Target, an Fe2OG dioxygenase domain-containing protein from Boreoeutheria: HRDVRQKVQLAIAQAFGISASSLYLTKPTFFSRINSTEARTAHDEYWHAHVDKVTYGSFDYTSLLYLSDYLDDFGGGRFVFMEEGANKTVEPRAGRVSFFTSGSENLHRVERVHWGTRYAVTIAFTCNPDHSIADPAFT

Starting nanobody, numbered sequentially along the chain: QVQLVESGGGLVQVGGSLRLSCVVSGSYFETAEIGWYRQAPGKRREMVADINLLDITNYAGSVKGRFTISRDNAKKTSYLQMNNVKPEDTGVYYCRLTFLNSYWGQGTQVTVSS

A model of the two together, with the target as the first chain:
């Protein structure tokens, strides 16, 4: 985890022209598992568009490490940036990483998973040291 | 101003080996996904292999076990080691760097002769 976090942190810093020392982990890194079971309530509707800063508060930069393969392990479930005029998609594949600013410029959604199971890890960063956390311990 | 230059293509006999190189100038090498693609005459360009910032690799089924992708961050170079080549491996091989956008090289010809 620490090596992955450090590599992603450096990539974000390079991509967005900021110092890596200005980025801090925020919120515990979390694992997601999404399968084809239909949501029974509105709260399970991950396929709705959202902005990570609005949803999570402390996020300034969001990254996703995908752990499963689009069309091999699951159907649907692509990551979609909602842009005016044209959406851009990221096809998950085990080991693929995507990252973006967490603000309203990156409204996004995950397509509904129609079969199989989609796995991913979210690693989020903040520029505000007051929202920082330490690296999690791994066994 | 990302530029990619492939080299190492040429004629190789069936069952032989060849190593392709892709030198990247400019930014993003260490943090981008680097891929190798190939295109045979009359066919669409297809993915062969890729490697990301975590050194996690992916291969097309047709080359798995025969080809190996790697990268050297100090030299800003990706390598595609092609072993046990087959006639169907003939084509133009392209290096691709993907960060936010994709950047492509001009390609290097590989011809497998029997």
């Amino acid at each position: 985890h620490r090596d992955v976090r450090q590599k992603v942190q450096l990539a974000i810093a390079q991509a967005f022209g900021i110092s890596a020392s200005s980025l801090y982990l925020t919120k515990p890194t979390f694992f997601s598992r999404i399968n084809s079971t239909e949501a029974r309530t509105a709260h399970d509707e991950y396929w709705h568009a959202h902005v990570d800063k609005v949803t999570y508060g402390s996020f300034d930069y969001t990254s996703l490490l995908y752990l499963s393969d689009y069309l091999d392990d699951f159907g649907g479930g692509r990551f979609v940036f909602m842009e005016e005029g044209a959406n851009k998609t990221v096809e998950p594949r085990a080991g693929r990483v995507s990252f973006f600013t967490s603000g309203s410029e990156n409204l996004h959604r995950v397509e509904r998973v129609h079969w199989g199971t989609r796995y991913a890890v979210t690693i989020a960063f903040t520029c505000n040291p007051d929202h920082s956390i330490a690296d999690p311990a791994f066994t | 101003q990302v530029q990619l230059v492939e080299s190492g293509g040429g004629l190789v006999q069936v069952g032989g080996s060849l190593r392709l190189s892709c030198v990247v100038s400019g930014s993003y090498f260490e943090t981008a996904e680097i891929g190798w693609y190939r295109q045979a005459p009359g066919k669409r360009r297809e993915m062969v292999a890729d490697i990301n910032l975590l050194d996690i690799t992916n291969y097309a089924g047709s080359v798995k076990g025969r080809f190996t992708i790697s990268r050297d961050n100090a030299k800003k170079t990706s390598y595609l080691q092609m072993n046990n080549v087959k006639p169907e491996d003939t084509g133009v091989y392209y290096c691709r760097l993907t960060f936010l956008n994709s950047y492509w090289g001009q390609g290097t010809q590989v011809t497998v002769s029997s």

All the structures and binding changes described here were computed, and none was observed experimentally.

## Mutant 1: F99R

The nanobody's Phe99, in CDR3, lay against Ala15 and Phe99 of the target. By prediction, F99R probably improved binding, and the mutant became the current lead. Arg99 still leaned on the target's Phe99 and also hydrogen-bonded to its backbone, while the nanobody's Thr31 picked up target Gln14. Arginine likely suited the site because its long stem can cover a ring while its tip donates hydrogen bonds.

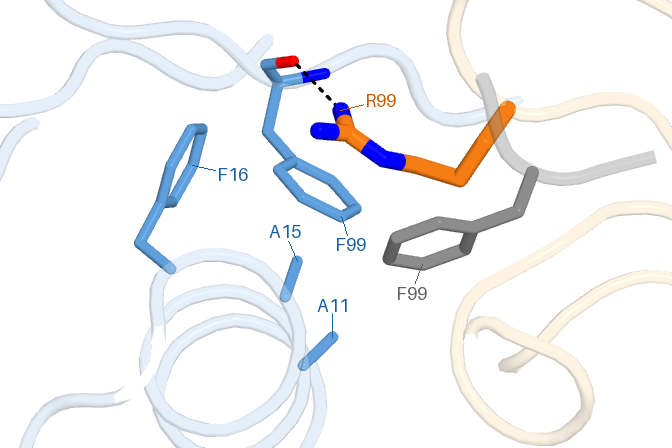
F99R near target Ala15, Phe16 and Phe99, with the old side chain gray, the new one orange and the target's residues blue. Throughout, dashed lines are the polar contacts of just the one model drawn; a bond that most other predictions lack is treated as absent in the text.

## Mutant 2: T31N, E33Q, I56T

In CDR1, Thr31 touched the target's Ala11, Gln14 and Phe99, and Glu33 formed salt bridges with its Arg93 and Arg96. Ile56, in CDR2, rested on target Gly95. Together, the mutations seemed to diminish predicted affinity sharply, and the nanobody could not be placed reliably. Removing the charge that paired with the arginines was a plausible cause, though it was not tested alone.

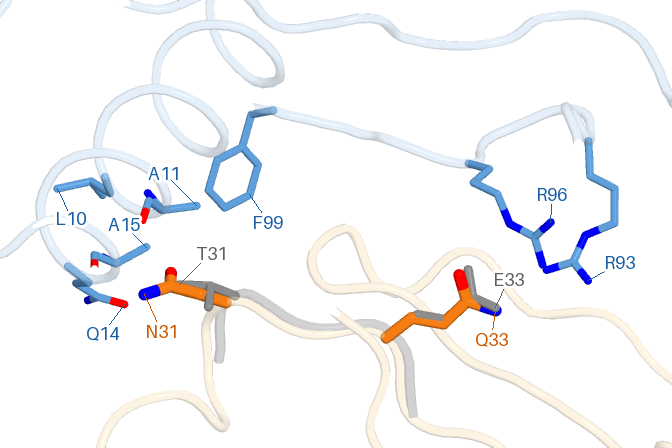
T31N and E33Q overlaid on the earlier pose, near target Ala11, Gln14, Arg93, Arg96 and Phe99.

## Mutant 3: N58E

Asn58, in CDR2, lay alongside the target's Arg93. For the N58E variant, computed affinity fell far below that of the current lead, and no dependable binding mode emerged. A glutamate beside an arginine looks attractive, but the nanobody's Glu33 and Asp50 already engaged Arg93. Another carboxylate may have crowded that acidic cluster.

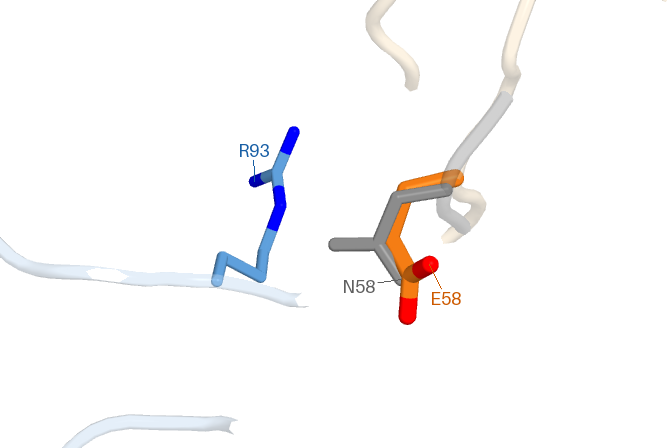
N58E beside target Arg93.

## Mutant 4: E30D, T31H, L54E

Glu30, in CDR1, hydrogen-bonded to target Gln14, and Thr31 met Ala11, Gln14 and Phe99. Leu54, in CDR2, nestled against the target's Val4, Lys7 and Val97. What this combination produced in the model was much weaker binding, with no trustworthy placement. Putting a charge against the valines could have been costly, but so could shortening residue 30 or enlarging residue 31.

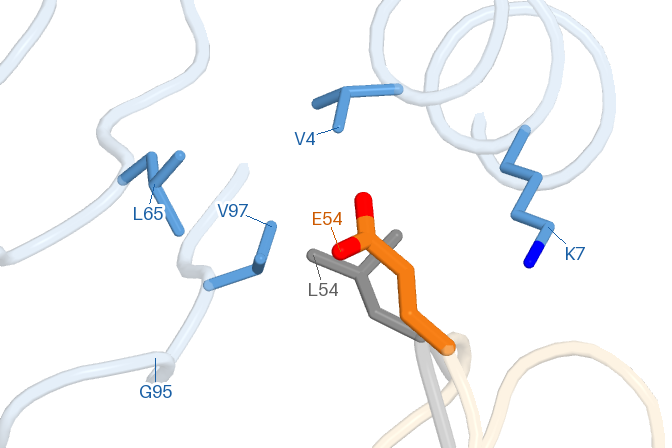
L54E overlaid on the earlier pose, near target Val4, Lys7 and Val97.

## Mutant 5: T31I

Here Thr31 alone was changed, at its contact with the target's Ala11, Gln14 and Phe99. Per the model, T31I probably enhanced recognition of the target, and it joined Arg99 in the current lead. Ile31 touched Ala11 and Phe99 and reached Ala15. Isoleucine keeps threonine's branched shape but replaces the hydroxyl with hydrocarbon, which presumably matched the helix's alanines and the neighboring ring better.

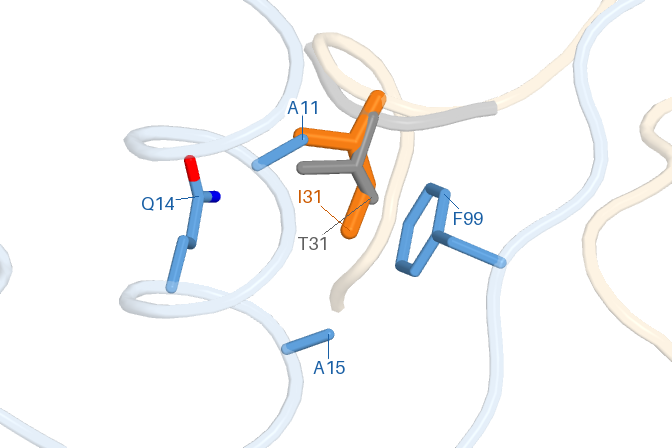
T31I among target Ala11, Gln14, Ala15 and Phe99.

## Mutant 6: D50Y, L54P, N58K

All three mutations fell in CDR2, where Asp50 formed a salt bridge with target Arg93, Asn58 lay against the same arginine, and Leu54 covered Val4, Lys7 and Val97. The model said the trio greatly weakened the interface, and it gave no convincing complex. Each change carried a risk: tyrosine removed a charge partner, lysine brought positive charge toward an arginine, and proline could have distorted the loop.

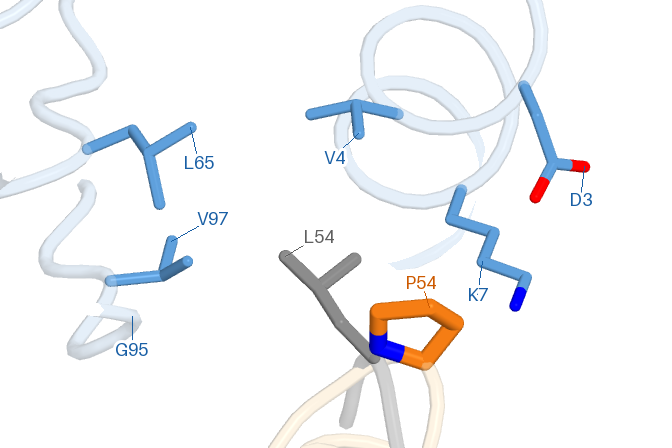
L54P overlaid on the earlier pose, near target Val4, Lys7 and Val97.

## Mutant 7: L53M, L54Y, I56Y

The CDR2 residues Leu53 and Leu54 both touched target Val97, with Leu54 also reaching Val4 and Lys7, while Ile56 sat over Gly95. This set probably impaired binding severely, according to the prediction, and left the nanobody's position uncertain. Two tyrosines may have been too bulky for a loop lying so close to the target, although the individual effects could not be separated.

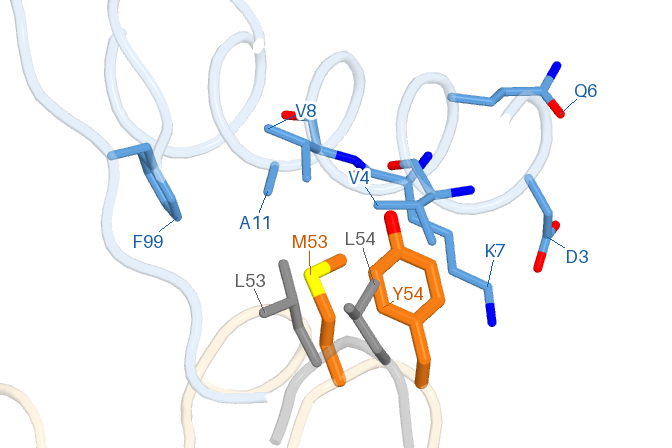
L54Y and L53M overlaid on the earlier pose, near target Val4, Lys7, Val8, Ala11 and Phe99.

## Mutant 8: I56H

Ile56 had only the target's Gly95 as a partner. I56H seemed to diminish modelled affinity, so isoleucine stayed. His56 kept the glycine contact and even added a hydrogen bond to the backbone of target Ala94, so the contacts did not explain the decline. Perhaps the flat ring fitted less comfortably than a branched side chain.

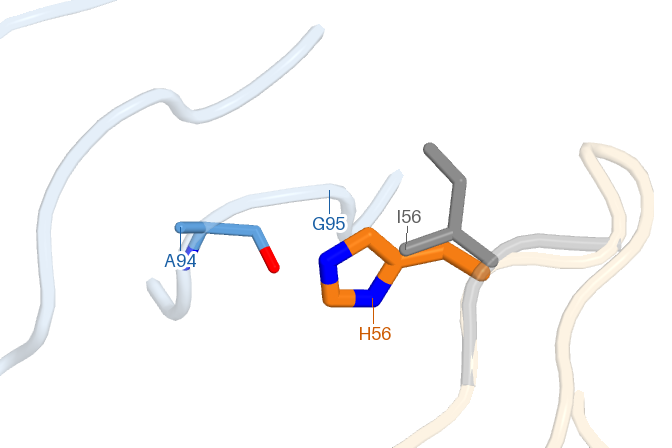
I56H beside target Ala94 and Gly95.

## Mutant 9: I34L, L53F, N58W

Ile34, in CDR1, had no persistent contact with the target, whereas Leu53 touched its Val97 and Asn58 its Arg93. For this variant, predicted affinity rose, and all three mutations passed into the current lead.

Leu34 remained out of contact. Phe53 spread across the target's Lys7, Val8, Ala11, Val97 and Phe99. Trp58 lay along Arg93, Gly95 and Arg96 and hydrogen-bonded to the backbone of Ala94. Meanwhile, the nanobody's Glu33 and Asp50 lost their salt bridges to Arg93, and Leu54 let go of Val4. Broader packing apparently outweighed those losses, but this mutant alone could not show which mutation mattered.

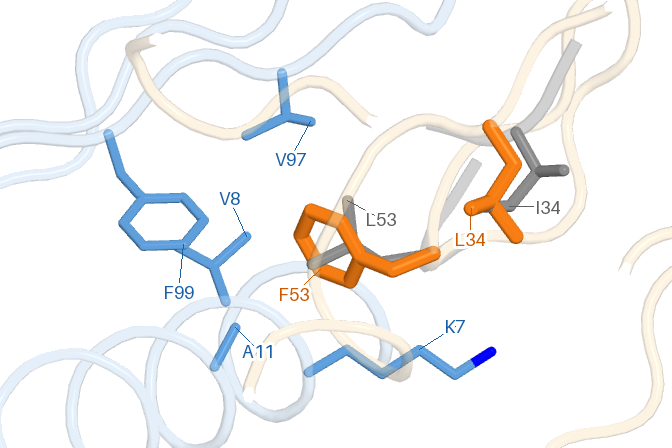
L53F and I34L, shown with target Lys7, Val8, Ala11, Val97 and Phe99.

## Mutant 10: E30Y

The nanobody's Glu30 was hydrogen-bonded to Gln14 on the target helix. What E30Y produced was weaker computed binding, and it was not kept. Tyr30 still lay against Gln14, but the hydrogen bond was gone. An aromatic surface was apparently a poor exchange for a carboxylate able to accept a bond from the glutamine's amide.

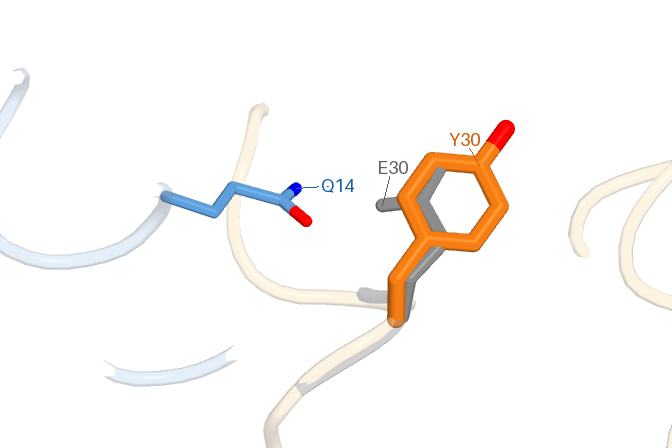
E30Y beside target Gln14.

## Mutant 11: F53Y, Y59S, L100M

Phe53 contacted the target's Lys7, Val8, Ala11, Val97 and Phe99. Tyr59, in CDR2, had no lasting partner on the target, and Leu100, in CDR3, touched its Phe81. Per the model, these mutations probably impaired recognition badly.

Tyr53 lost Lys7 and Val8, Ser59 made no steady contact, and Met100 stayed on Phe81. The nanobody's Glu33 and Asp50 regained their salt bridges to Arg93, to no avail. The new hydroxyl at 53 may have been unwelcome in a nonpolar patch, or losing Tyr59 may have unsettled the nanobody itself.

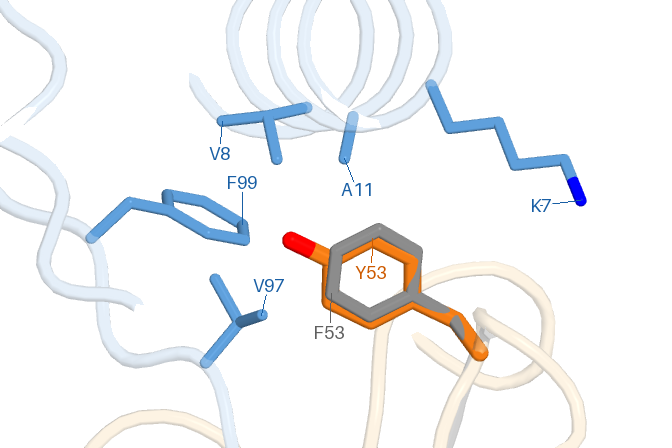
F53Y among target Lys7, Val8, Ala11, Val97 and Phe99.

## Mutant 12: L100R

Leu100 rested against Phe81, on a strand of the target. The model said L100R left the interface about as strong as before, and the current lead kept its leucine. Arg100 touched the target's Phe81 and Lys88, formed a salt bridge with Glu83 and hydrogen-bonded to Asn106. These polar gains may only have repaid the cost of shedding water and approaching a lysine.

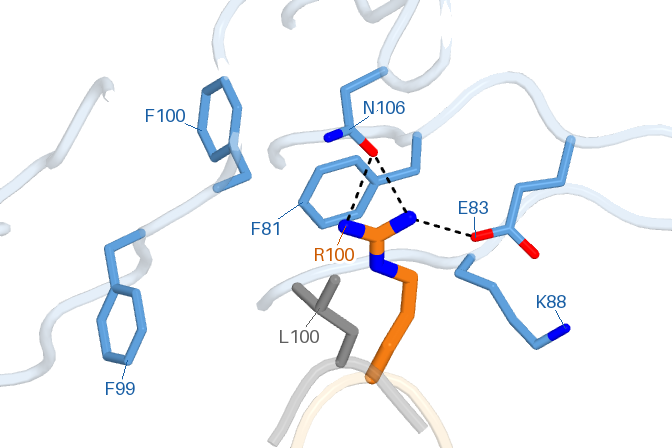
L100R near target Phe81, Glu83, Lys88 and Asn106.

## Mutant 13: R99T

The nanobody's Arg99 lay against the target's Phe99 and hydrogen-bonded to its backbone. R99T probably impaired binding in the prediction, and arginine was retained. Thr99 made no sustained contact, and the nanobody's Ile31 also lost touch with target Phe99. Threonine was presumably too short. Since the original phenylalanine had also done less well than arginine, the site appeared to reward both reach and a hydrogen-bond donor.

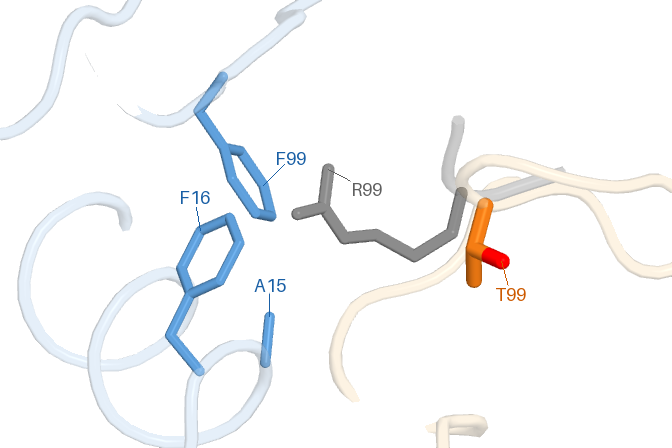
R99T near target Ala15, Phe16 and Phe99.

## Mutant 14: F53L

This mutation restored the starting leucine where Phe53 spanned the target's Lys7, Val8, Ala11, Val97 and Phe99. F53L seemed to leave predicted affinity essentially intact, and the current lead was unchanged. Leu53 touched only Val97, while the nanobody's Asp50 recovered its salt bridge with Arg93, which may have compensated. The ring's many contacts thus gave little net benefit. That pointed to Trp58 as the likelier source of the gain in mutant 9, although Leu34 was never tested separately.

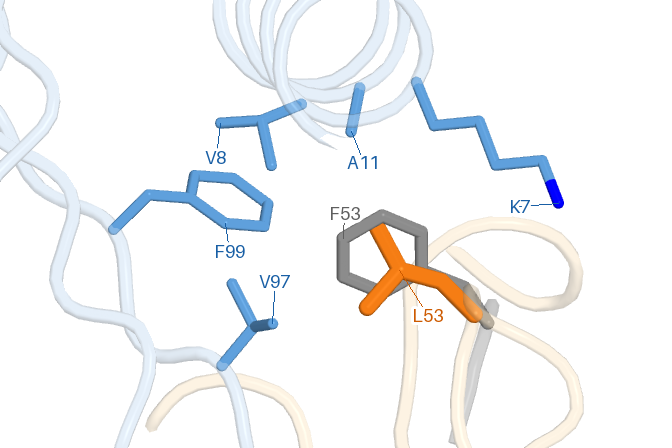
F53L among target Lys7, Val8, Ala11, Val97 and Phe99.

## Mutant 15: I56T

Ile56 still sat over the target's Gly95. For the I56T variant, modelled affinity stayed about level, and the mutation was not adopted. Thr56 made the same contact, suggesting that a compact, branched side chain sufficed here even with a hydroxyl. It also made I56T an unlikely culprit in mutant 2, albeit on a different background.

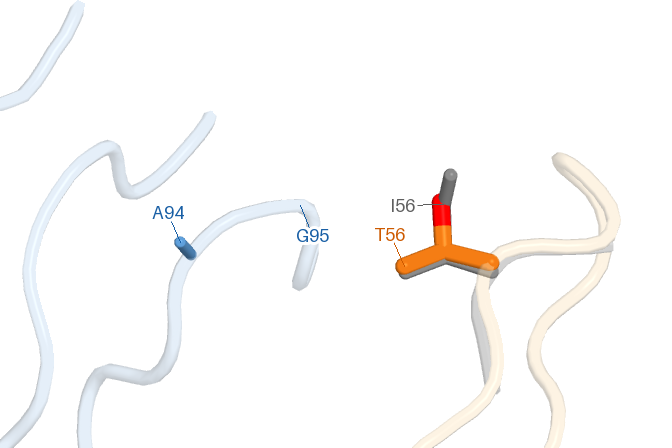
I56T beside target Ala94 and Gly95.

## Mutant 16: W58E

Trp58 covered the target's Arg93, Gly95 and Arg96 and hydrogen-bonded to the backbone of Ala94. What W58E produced in the calculation was far weaker binding, without a credible docking position. Glutamate lacks the indole's broad face and its hydrogen-bond donor. Yet it had also fared much worse than the small asparagine in mutant 3, so the negative charge itself was probably part of the problem.

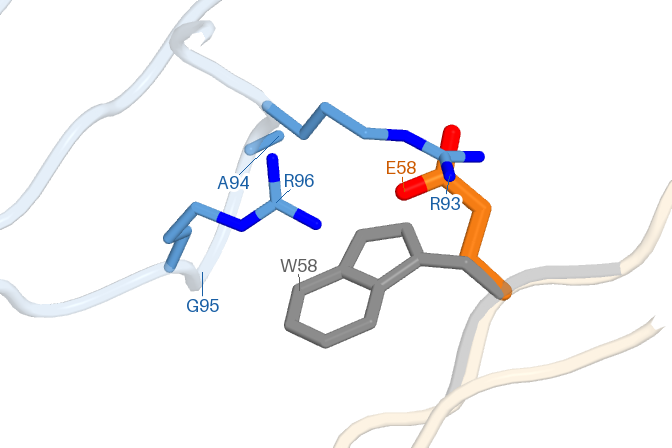
W58E overlaid on the earlier pose, near target Arg93, Ala94, Gly95 and Arg96.

## Mutant 17: I31L, I56S, R99G

Ile31 by now touched the target's Ala11, Gln14, Ala15 and Phe99. Ile56 rested on Gly95, and Arg99 held the ring and backbone of target Phe99. Per the model, the three mutations probably impaired recognition drastically, and no reliable arrangement was found. Given the result with R99T, removing the arginine side chain was a likely contributor, but the other two changes may have added to the loss.

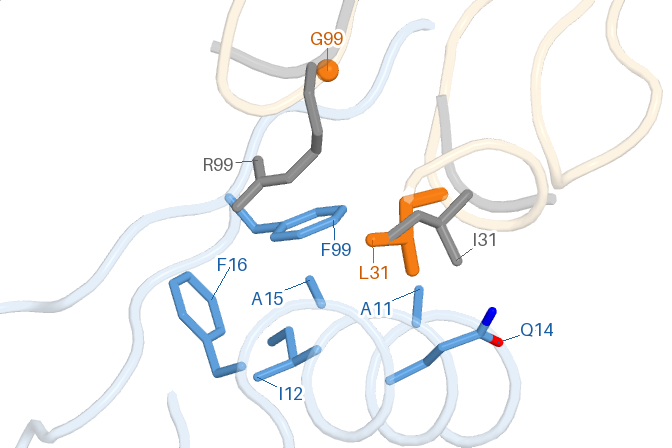
I31L and R99G overlaid on the earlier pose, near target Ala11, Gln14, Ala15, Phe16 and Phe99.

## The final design

The best design overall was mutant 9, carrying T31I, I34L, L53F, N58W and F99R. It was predicted to bind far better than the starting nanobody, though its modelled interface was only moderately certain.

Final sequence: QVQLVESGGGLVQVGGSLRLSCVVSGSYFEIAELGWYRQAPGKRREMVADINFLDITWYAGSVKGRFTISRDNAKKTSYLQMNNVKPEDTGVYYCRLTRLNSYWGQGTQVTVSS

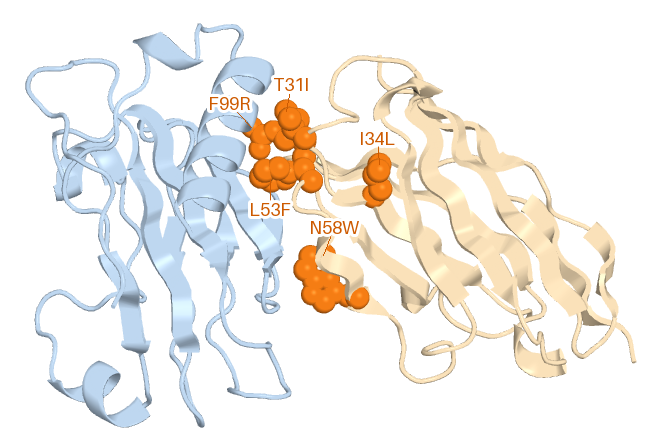
The whole final complex, with the target pale blue, the nanobody pale orange and the side chains that differ from the start as orange spheres.

## What this target wants

The predictions favored nonpolar cover for the patch where the target's helix met its Val97 and Phe99. On the nanobody, that meant isoleucine at 31 and either phenylalanine or leucine at 53. Leu54 lay alongside, and was replaced only in combinations that fared badly. Position 99 did best with arginine, long enough to reach both the ring and the backbone of target Phe99.

Along the target's stretch from Arg93 to Arg96, the favored design had tryptophan at 58 and a compact, branched residue at 56, where threonine served as well as isoleucine. Its Glu33 and Asp50 both paired with target Arg96, and Asn52 hydrogen-bonded to the backbone of Gly95, though none of these was mutated alone. Elsewhere, glutamate at 30 was preferred to tyrosine opposite target Gln14, Asn101 bonded to target Lys88, and position 100 accepted leucine or arginine against Phe81.

Above all, the predictions argued against glutamate at 58, despite the nearby arginines. They also disfavored a short side chain at 99 and histidine at 56. Extra contacts alone were a poor guide, since those made by His56, Arg100 and Phe53 brought no clear gain in predicted binding.